Engineer: The target is chemotaxis protein CheW from Methanospirillum.

Target sequence: MMETATTASEKSRKNRRKRRGTGSVVRKILARGKSGNSVQVVEFKIGKEIFAFDLFDIREVIAGEDITPIPESPPYIKGIIDLRGAITTIIDLKEILHITTNEEAAKNPRIIVLDQMVMGKKIGVLVQDVFSVSTYGSDEIERGEQTTDHTIGDVMIGVIRQHQIEDDAKEKLILWLNIKKIVENIRQNL

Starting minibinder: MKKMESVDEYIEWAKKEIKNPKIREEFIKKLEEIKGKSREELAEKVLDAFEENFAVYLIYKKFAQ

Predicted complex (target, then binder):
């Protein structure tokens, strides 16, 4: 599923009207002046916020079910799953980020399974929905901490500004997170 | 909620709650390896568990003294 969506999403996003140079993307020209590198991300939801992880750090996305809770675990350890014969530890990202939300916000919960070769661990991240795989250019990204929330800011790479096709004046903000930093923070607090 | 006061209680939990027999057996084996061992005796095994499985390390940290 995820692998096929990656290819299609990569092609279509580079041709979007946000490159028209109208309105809110004018600053992107200056930000684009260097490497010109694009990034591929998986977009997901917690509460009302949209976040992203680097696609390179992700192995797959699966349904957020069949998680076996570990008694007396910290809240950010949701439990374990059996993923094709291997135990995978599931962290609850809303608890890591201290995001207040209710169970009803999780309309389509998913586990983002992290790439073991990249993380060195069998670990997955529980989120409240996964939307798409998208490619963004440097002109769409504002790197660095763009929030006063210290918890999110500590693990934030930057903010991605996505222009809505229907209305160029509207922007969707995507909080781009450093999943390696998140996992290391968990390791240090265990 | 359920209060866990020993590694044996986690072994009983694993027998009851982990559905895949191969994974259940491996998890229980790791828990039995930490039971009754000093921190020094577990140094290598702790590193192995941490590299492969946060869940085992979590339980180890609770009882390894």

Analyst: All the structures and changes in binding discussed here are predictions, not measurements.

Engineer: The first trial puts I18L and E51L into the binder. What happens?

Analyst: It is a poorer predicted binder, so neither mutation stays. In a binder loop, I18 rests against target I80, and leucine keeps that contact while reaching T68. Position 51, in helix 3, only grazes target G120 and K121 with either residue. Removing a negative charge near a lysine may hurt, but the contacts offer no clear cause.

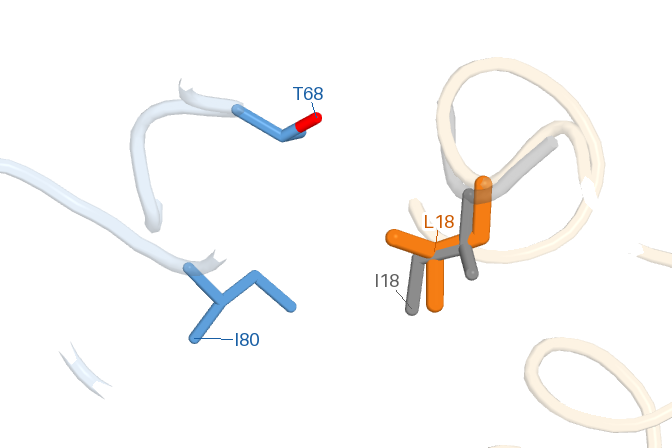
I18L beside target T68 and I80, with the old side chain gray, the new one orange and target residues blue. These views use one predicted model apiece and draw its polar contacts as dashes; some don't hold up in repeat predictions, and the text doesn't count them.

Engineer: What about K2R with F50Y?

Analyst: Predicted binding is about the same, and the starting design stays. Binder position 2 remains positive and only brushes target P71 and E72. In helix 3, tyrosine lies against target R187 as phenylalanine does and adds a hydrogen bond to its backbone, with no evident benefit.

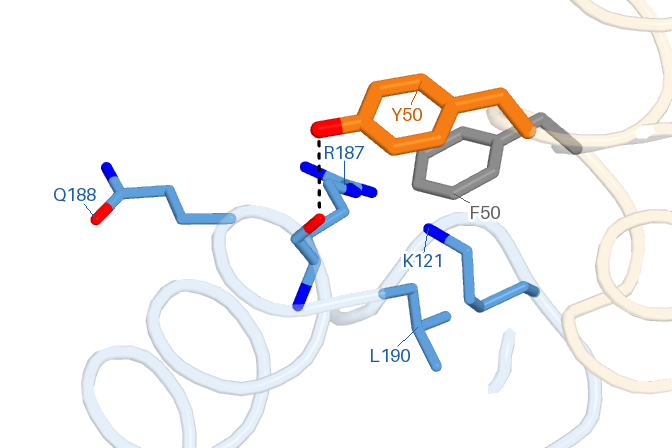
F50Y with target K121, R187, Q188 and L190.

Engineer: And two tryptophans, E52W and K62W?

Analyst: That design is predicted to bind far worse and is dropped. K62, in binder helix 4, forms a salt bridge with target E72, whereas tryptophan finds no lasting contact. W52 merely skims target K121 and K122, without glutamate's complementary charge. Losing these charges is a plausible cause, though the trial cannot separate the mutations.

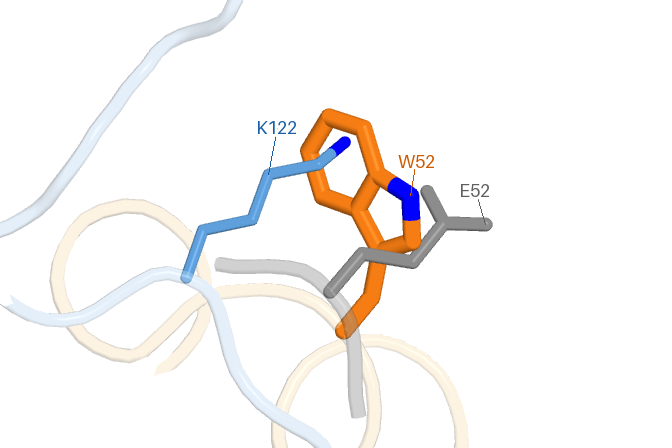
E52W near target K122.

Engineer: Suppose binder position 50 shrinks, with F50A.

Analyst: This is a better predicted binder and becomes the best design so far. Alanine gives up the ring's contact with target R187 and only grazes K121. Since tyrosine brings no gain either, an aromatic ring may be too bulky here for the neighboring residues to settle well.

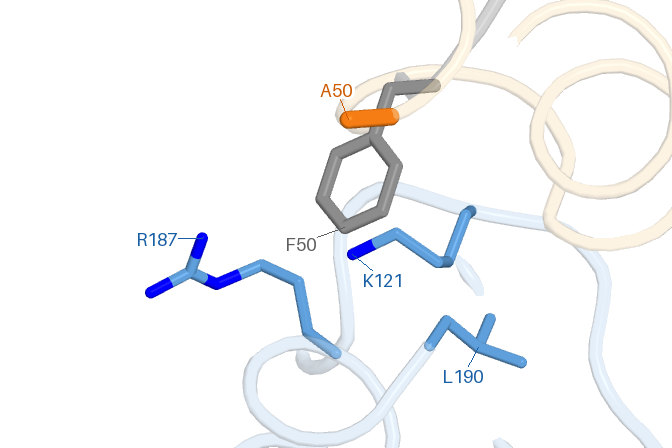
F50A with target K121, R187 and L190.

Engineer: On top of that, how do E26M and F27M fare in binder helix 2?

Analyst: The design is predicted to bind better, and both carry forward. E26 hardly reaches target G85, while M26 lies across D82, A86 and I87. A flexible, nonpolar chain probably suits that spot better than an acid beside an aspartate. M27 only brushes target I80, giving up phenylalanine's packing against I80 and I87.

The pose also adjusts: binder I18 and I23 meet target T68, and binder K22 meets D82, while binder M4, Y10 and W13 lose hydrogen bonds to the target's P69 to E72 stretch. Neither mutation can take sole credit.

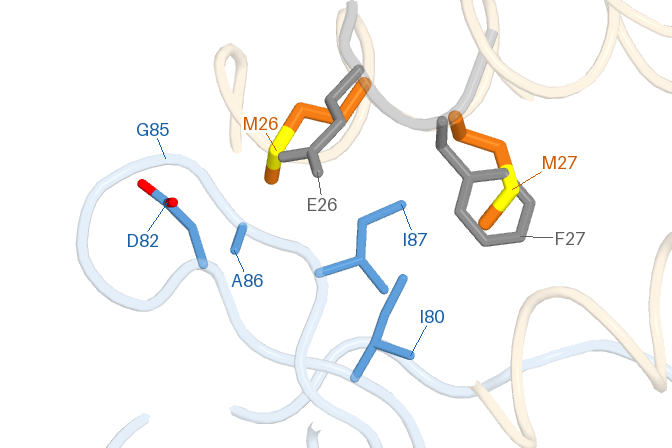
E26M and F27M with target I80, D82, G85, A86 and I87, the old binder laid onto the new pose.

Engineer: What does L58F do in helix 4?

Analyst: It leaves predicted binding essentially unchanged and is not kept. Both side chains sit against target P74, I77 and L190, so this hydrophobic patch seems to accept either. Binder A50 and E51 gain contact with target R187, including a salt bridge from E51, without a net improvement.

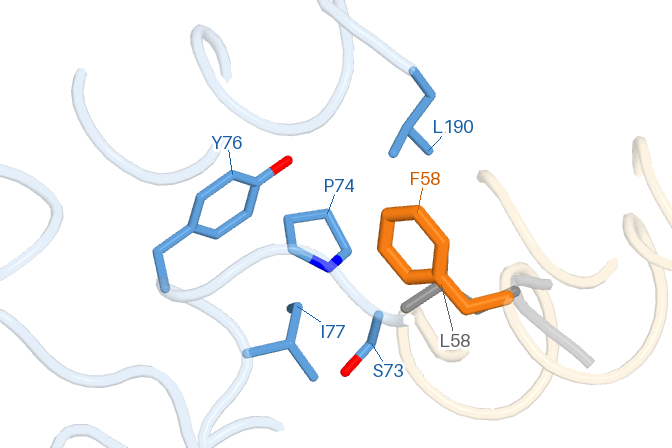
L58F with target S73, P74, Y76, I77 and L190.

Engineer: In the same helix, what about F54L and A55E?

Analyst: The result is a far poorer predicted binder, and both are discarded. Binder F54 nestles among target T89, K121, I123, V183, I186, R187 and L190, whereas leucine reaches only T89 and L190. A55 sits against target T89 and bonds to it through its backbone. Glutamate also hydrogen-bonds to T89 but brings a charge against hydrophobic I80 and I87.

Binder N53 loses its hydrogen bonds to target I87 and T89 too. An underfilled pocket and a poorly placed charge could both contribute.

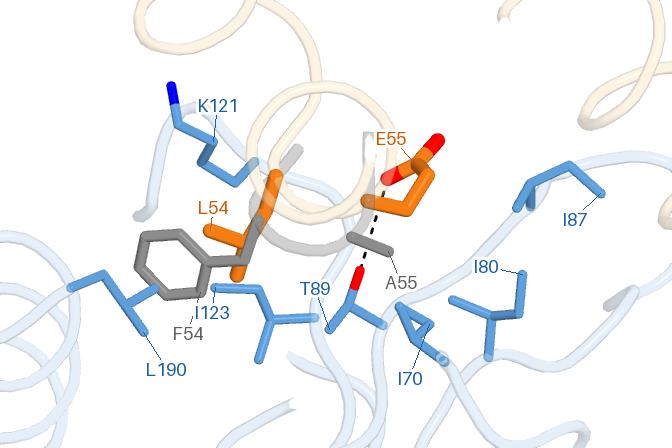
F54L and A55E with target I70, I80, I87, T89, K121, I123 and L190.

Engineer: How about Y10L in binder helix 1?

Analyst: It is predicted to bind worse, so tyrosine stays. Y10 lies against target P71, which leucine scarcely reaches. Aromatic rings stack well on proline, and losing that fit probably outweighs a new contact between binder I59 and target I70.

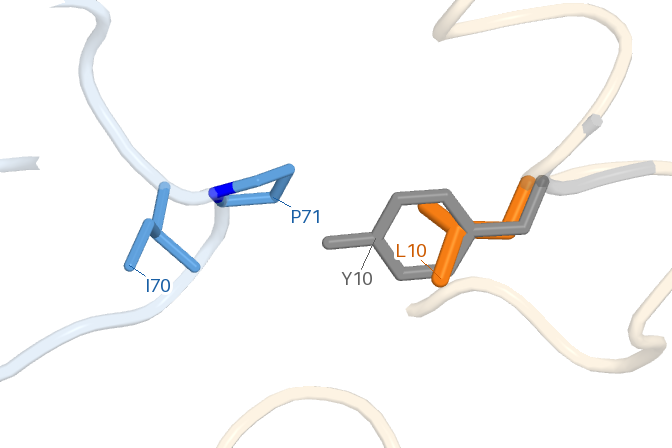
Y10L beside target I70 and P71.

Engineer: What comes of K3Y with A55T?

Analyst: Predicted binding holds about level, so neither is adopted. Binder position 3, in a loop, only brushes target E72 either way. T55 keeps the backbone hydrogen bond to target T89, adds another from its side chain and touches I70 and I80. Binder L58, however, loses target P74 and I77, which may cancel those gains.

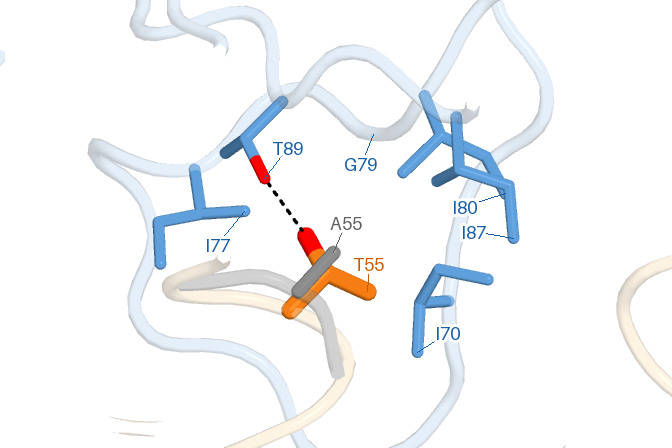
A55T with target I70, I77, G79, I80, I87 and T89.

Engineer: And A55Y together with Y57M?

Analyst: This pair makes a poorer predicted binder and is set aside. Y55 keeps the backbone bond to target T89 and spreads over I70, I80 and I87, while binder M26 loses target D82. In helix 4, M57 meets target L190 just as tyrosine does. The ring at 55 may crowd the interface, or methionine may cover L190 less well.

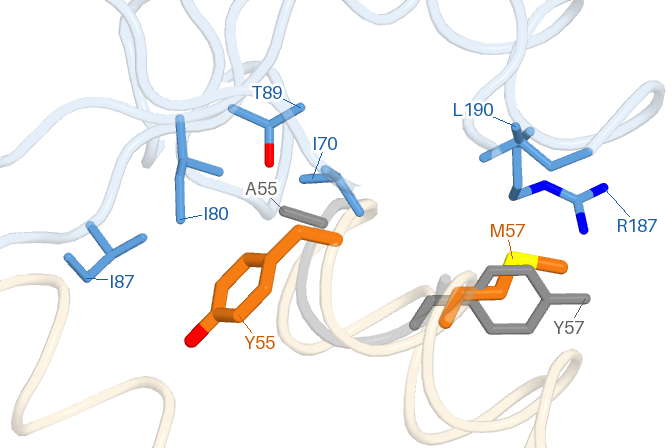
A55Y and Y57M with target I70, I80, I87, T89, R187 and L190.

Engineer: What if the mutations are F54I and Y57F?

Analyst: The design is predicted to bind worse, and neither stays. F57 preserves the contact with target L190. I54 retains target T89, K121 and I123 but loses V183, I186, R187 and L190. That echoes leucine and suggests the pocket needs phenylalanine's reach, although neither replacement appears alone.

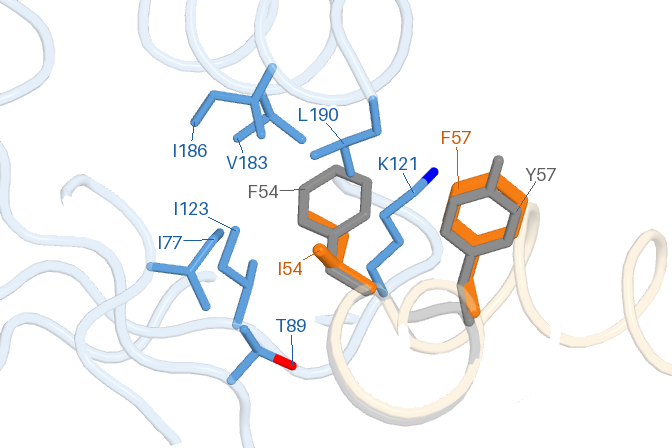
F54I and Y57F with target I77, T89, K121, I123, V183, I186 and L190.

Engineer: How does I23L fare alongside L58F?

Analyst: It is a better predicted binder, the new best design so far. In binder helix 2, leucine keeps target I80, I81 and D82 and trades T68 for the more hydrophobic I87. F58 adds target Y76 to the leucine's P74, I77 and L190. Binder M4 and Y10 regain hydrogen bonds to target E72 and P71, though binder F54 loses target T89.

Because L58F alone makes little difference, the gain probably comes from I23L or from the two working together.

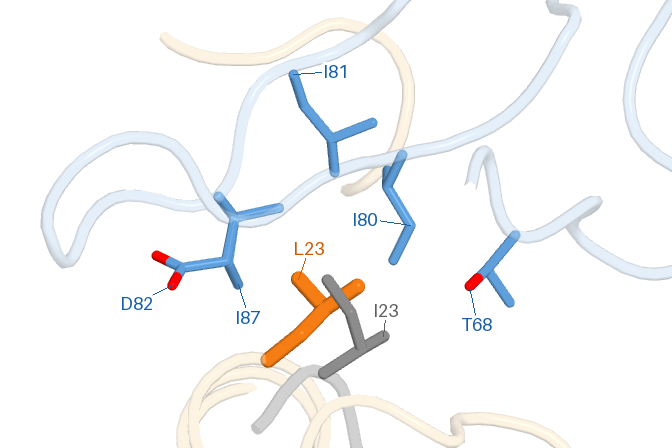
I23L with target T68, I80, I81, D82 and I87.

Engineer: What about L47E and Y60F?

Analyst: The prediction hardly moves, and they are not retained. These positions, in binder helices 3 and 4, make no sustained contact with the target before or after. Nearby contacts shuffle, with no net effect.

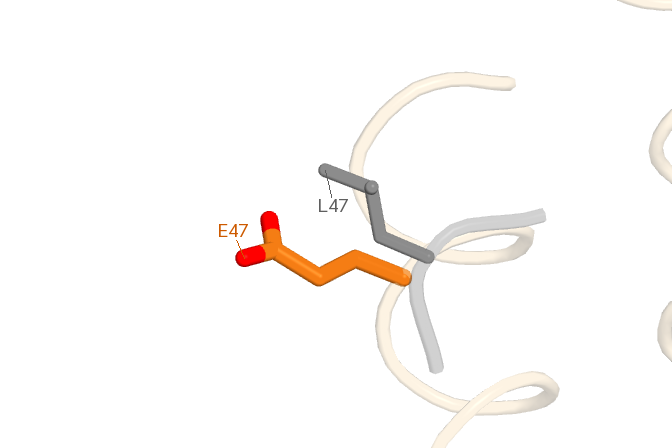
L47E, with no target residue close enough to be drawn.

Engineer: Does K15R in binder helix 1 matter?

Analyst: It is a comparable predicted binder, so lysine remains. The swap preserves the charge, and neither side chain engages the target. Binder E51 loses a backbone hydrogen bond to target K121 at no apparent cost.

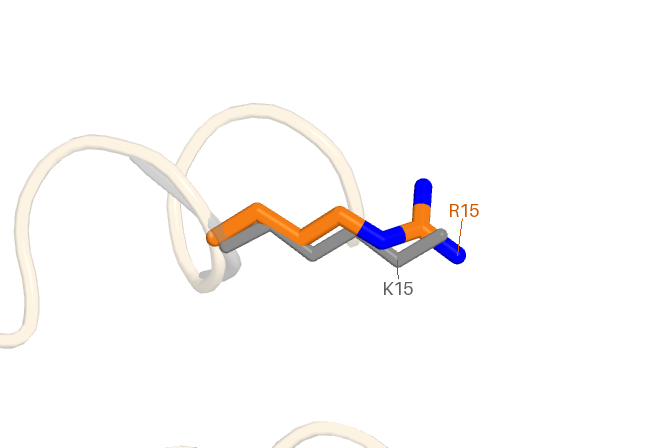
K15R, with no target residue near enough to show.

Engineer: And V46A in helix 3?

Analyst: Predicted binding is much the same, and valine stays. Neither residue holds a contact with the target. The backbone bond to target K121 passes from binder E51 to A50, and binder E52 gains a salt bridge with target K122, but these shifts bring no advantage.

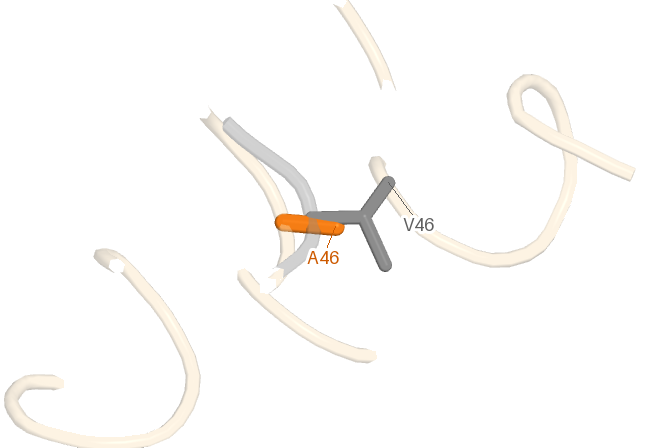
V46A, with no target residue within drawing range.

Engineer: What happens with I59E in helix 4?

Analyst: It is predicted to bind far worse and is rejected. Both side chains lie against target I70, but glutamate puts a charge on that nonpolar surface, where shedding water is probably costly. Binder Y10 also loses its hydrogen bond to the backbone of target P71, and binder F58 loses target Y76.

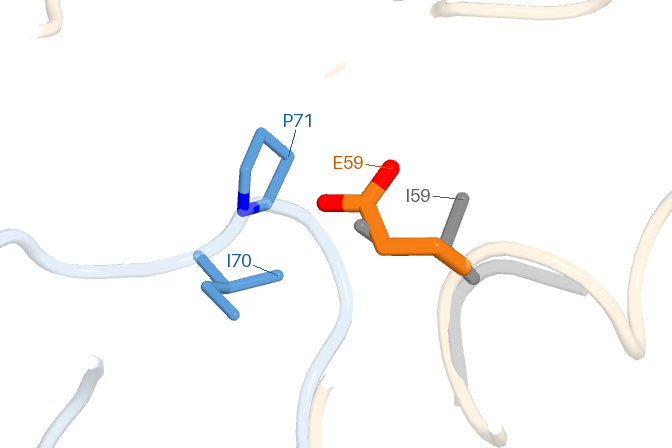
I59E beside target I70 and P71.

Engineer: Which design is best overall?

Analyst: The one carrying I23L, E26M, F27M, F50A and L58F. It is a far better predicted binder than the start, and its modelled interface is a confident one.

Final sequence: MKKMESVDEYIEWAKKEIKNPKLREMMIKKLEEIKGKSREELAEKVLDAAEENFAVYFIYKKFAQ

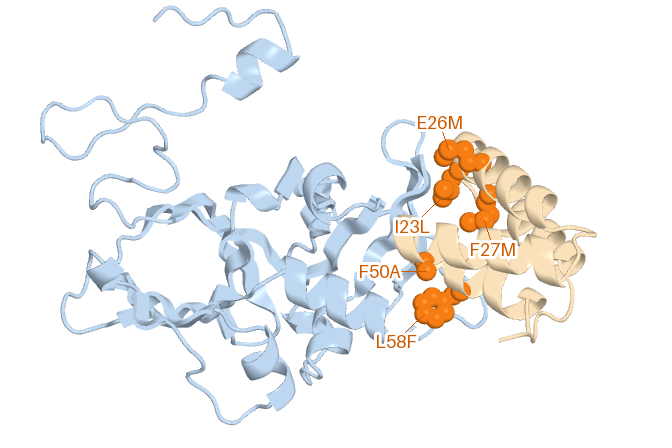
The whole final complex, target pale blue and binder pale orange, with side chains that differ from the start as orange spheres.

Engineer: So what does this target want from a binder?

Analyst: The predictions favor well-fitted hydrophobic side chains. Binder F54 fills the pocket around target I123, V183, I186 and L190, with Y57 and F58 covering L190 and F58 extending to P74, Y76 and I77. Binder L23 and M26 cover the target strands from I80 to I87. Target I70 and P71 suit nonpolar I59 and the aromatic rings of Y10 and W13.

Polar contacts complete the modelled interface: binder K62 pairs with target E72, binder E51 with target R187, and binder N53 hydrogen-bonds to target I87 and T89.

The predictions favor alanine over a ring at binder position 50, and argue against a negative charge at 59 or leucine at 10. Less certainly, since those mutations come in pairs, they favor keeping 55 small and uncharged, preserving the charges at 51, 52 and 62, and avoiding smaller aliphatic side chains at 54.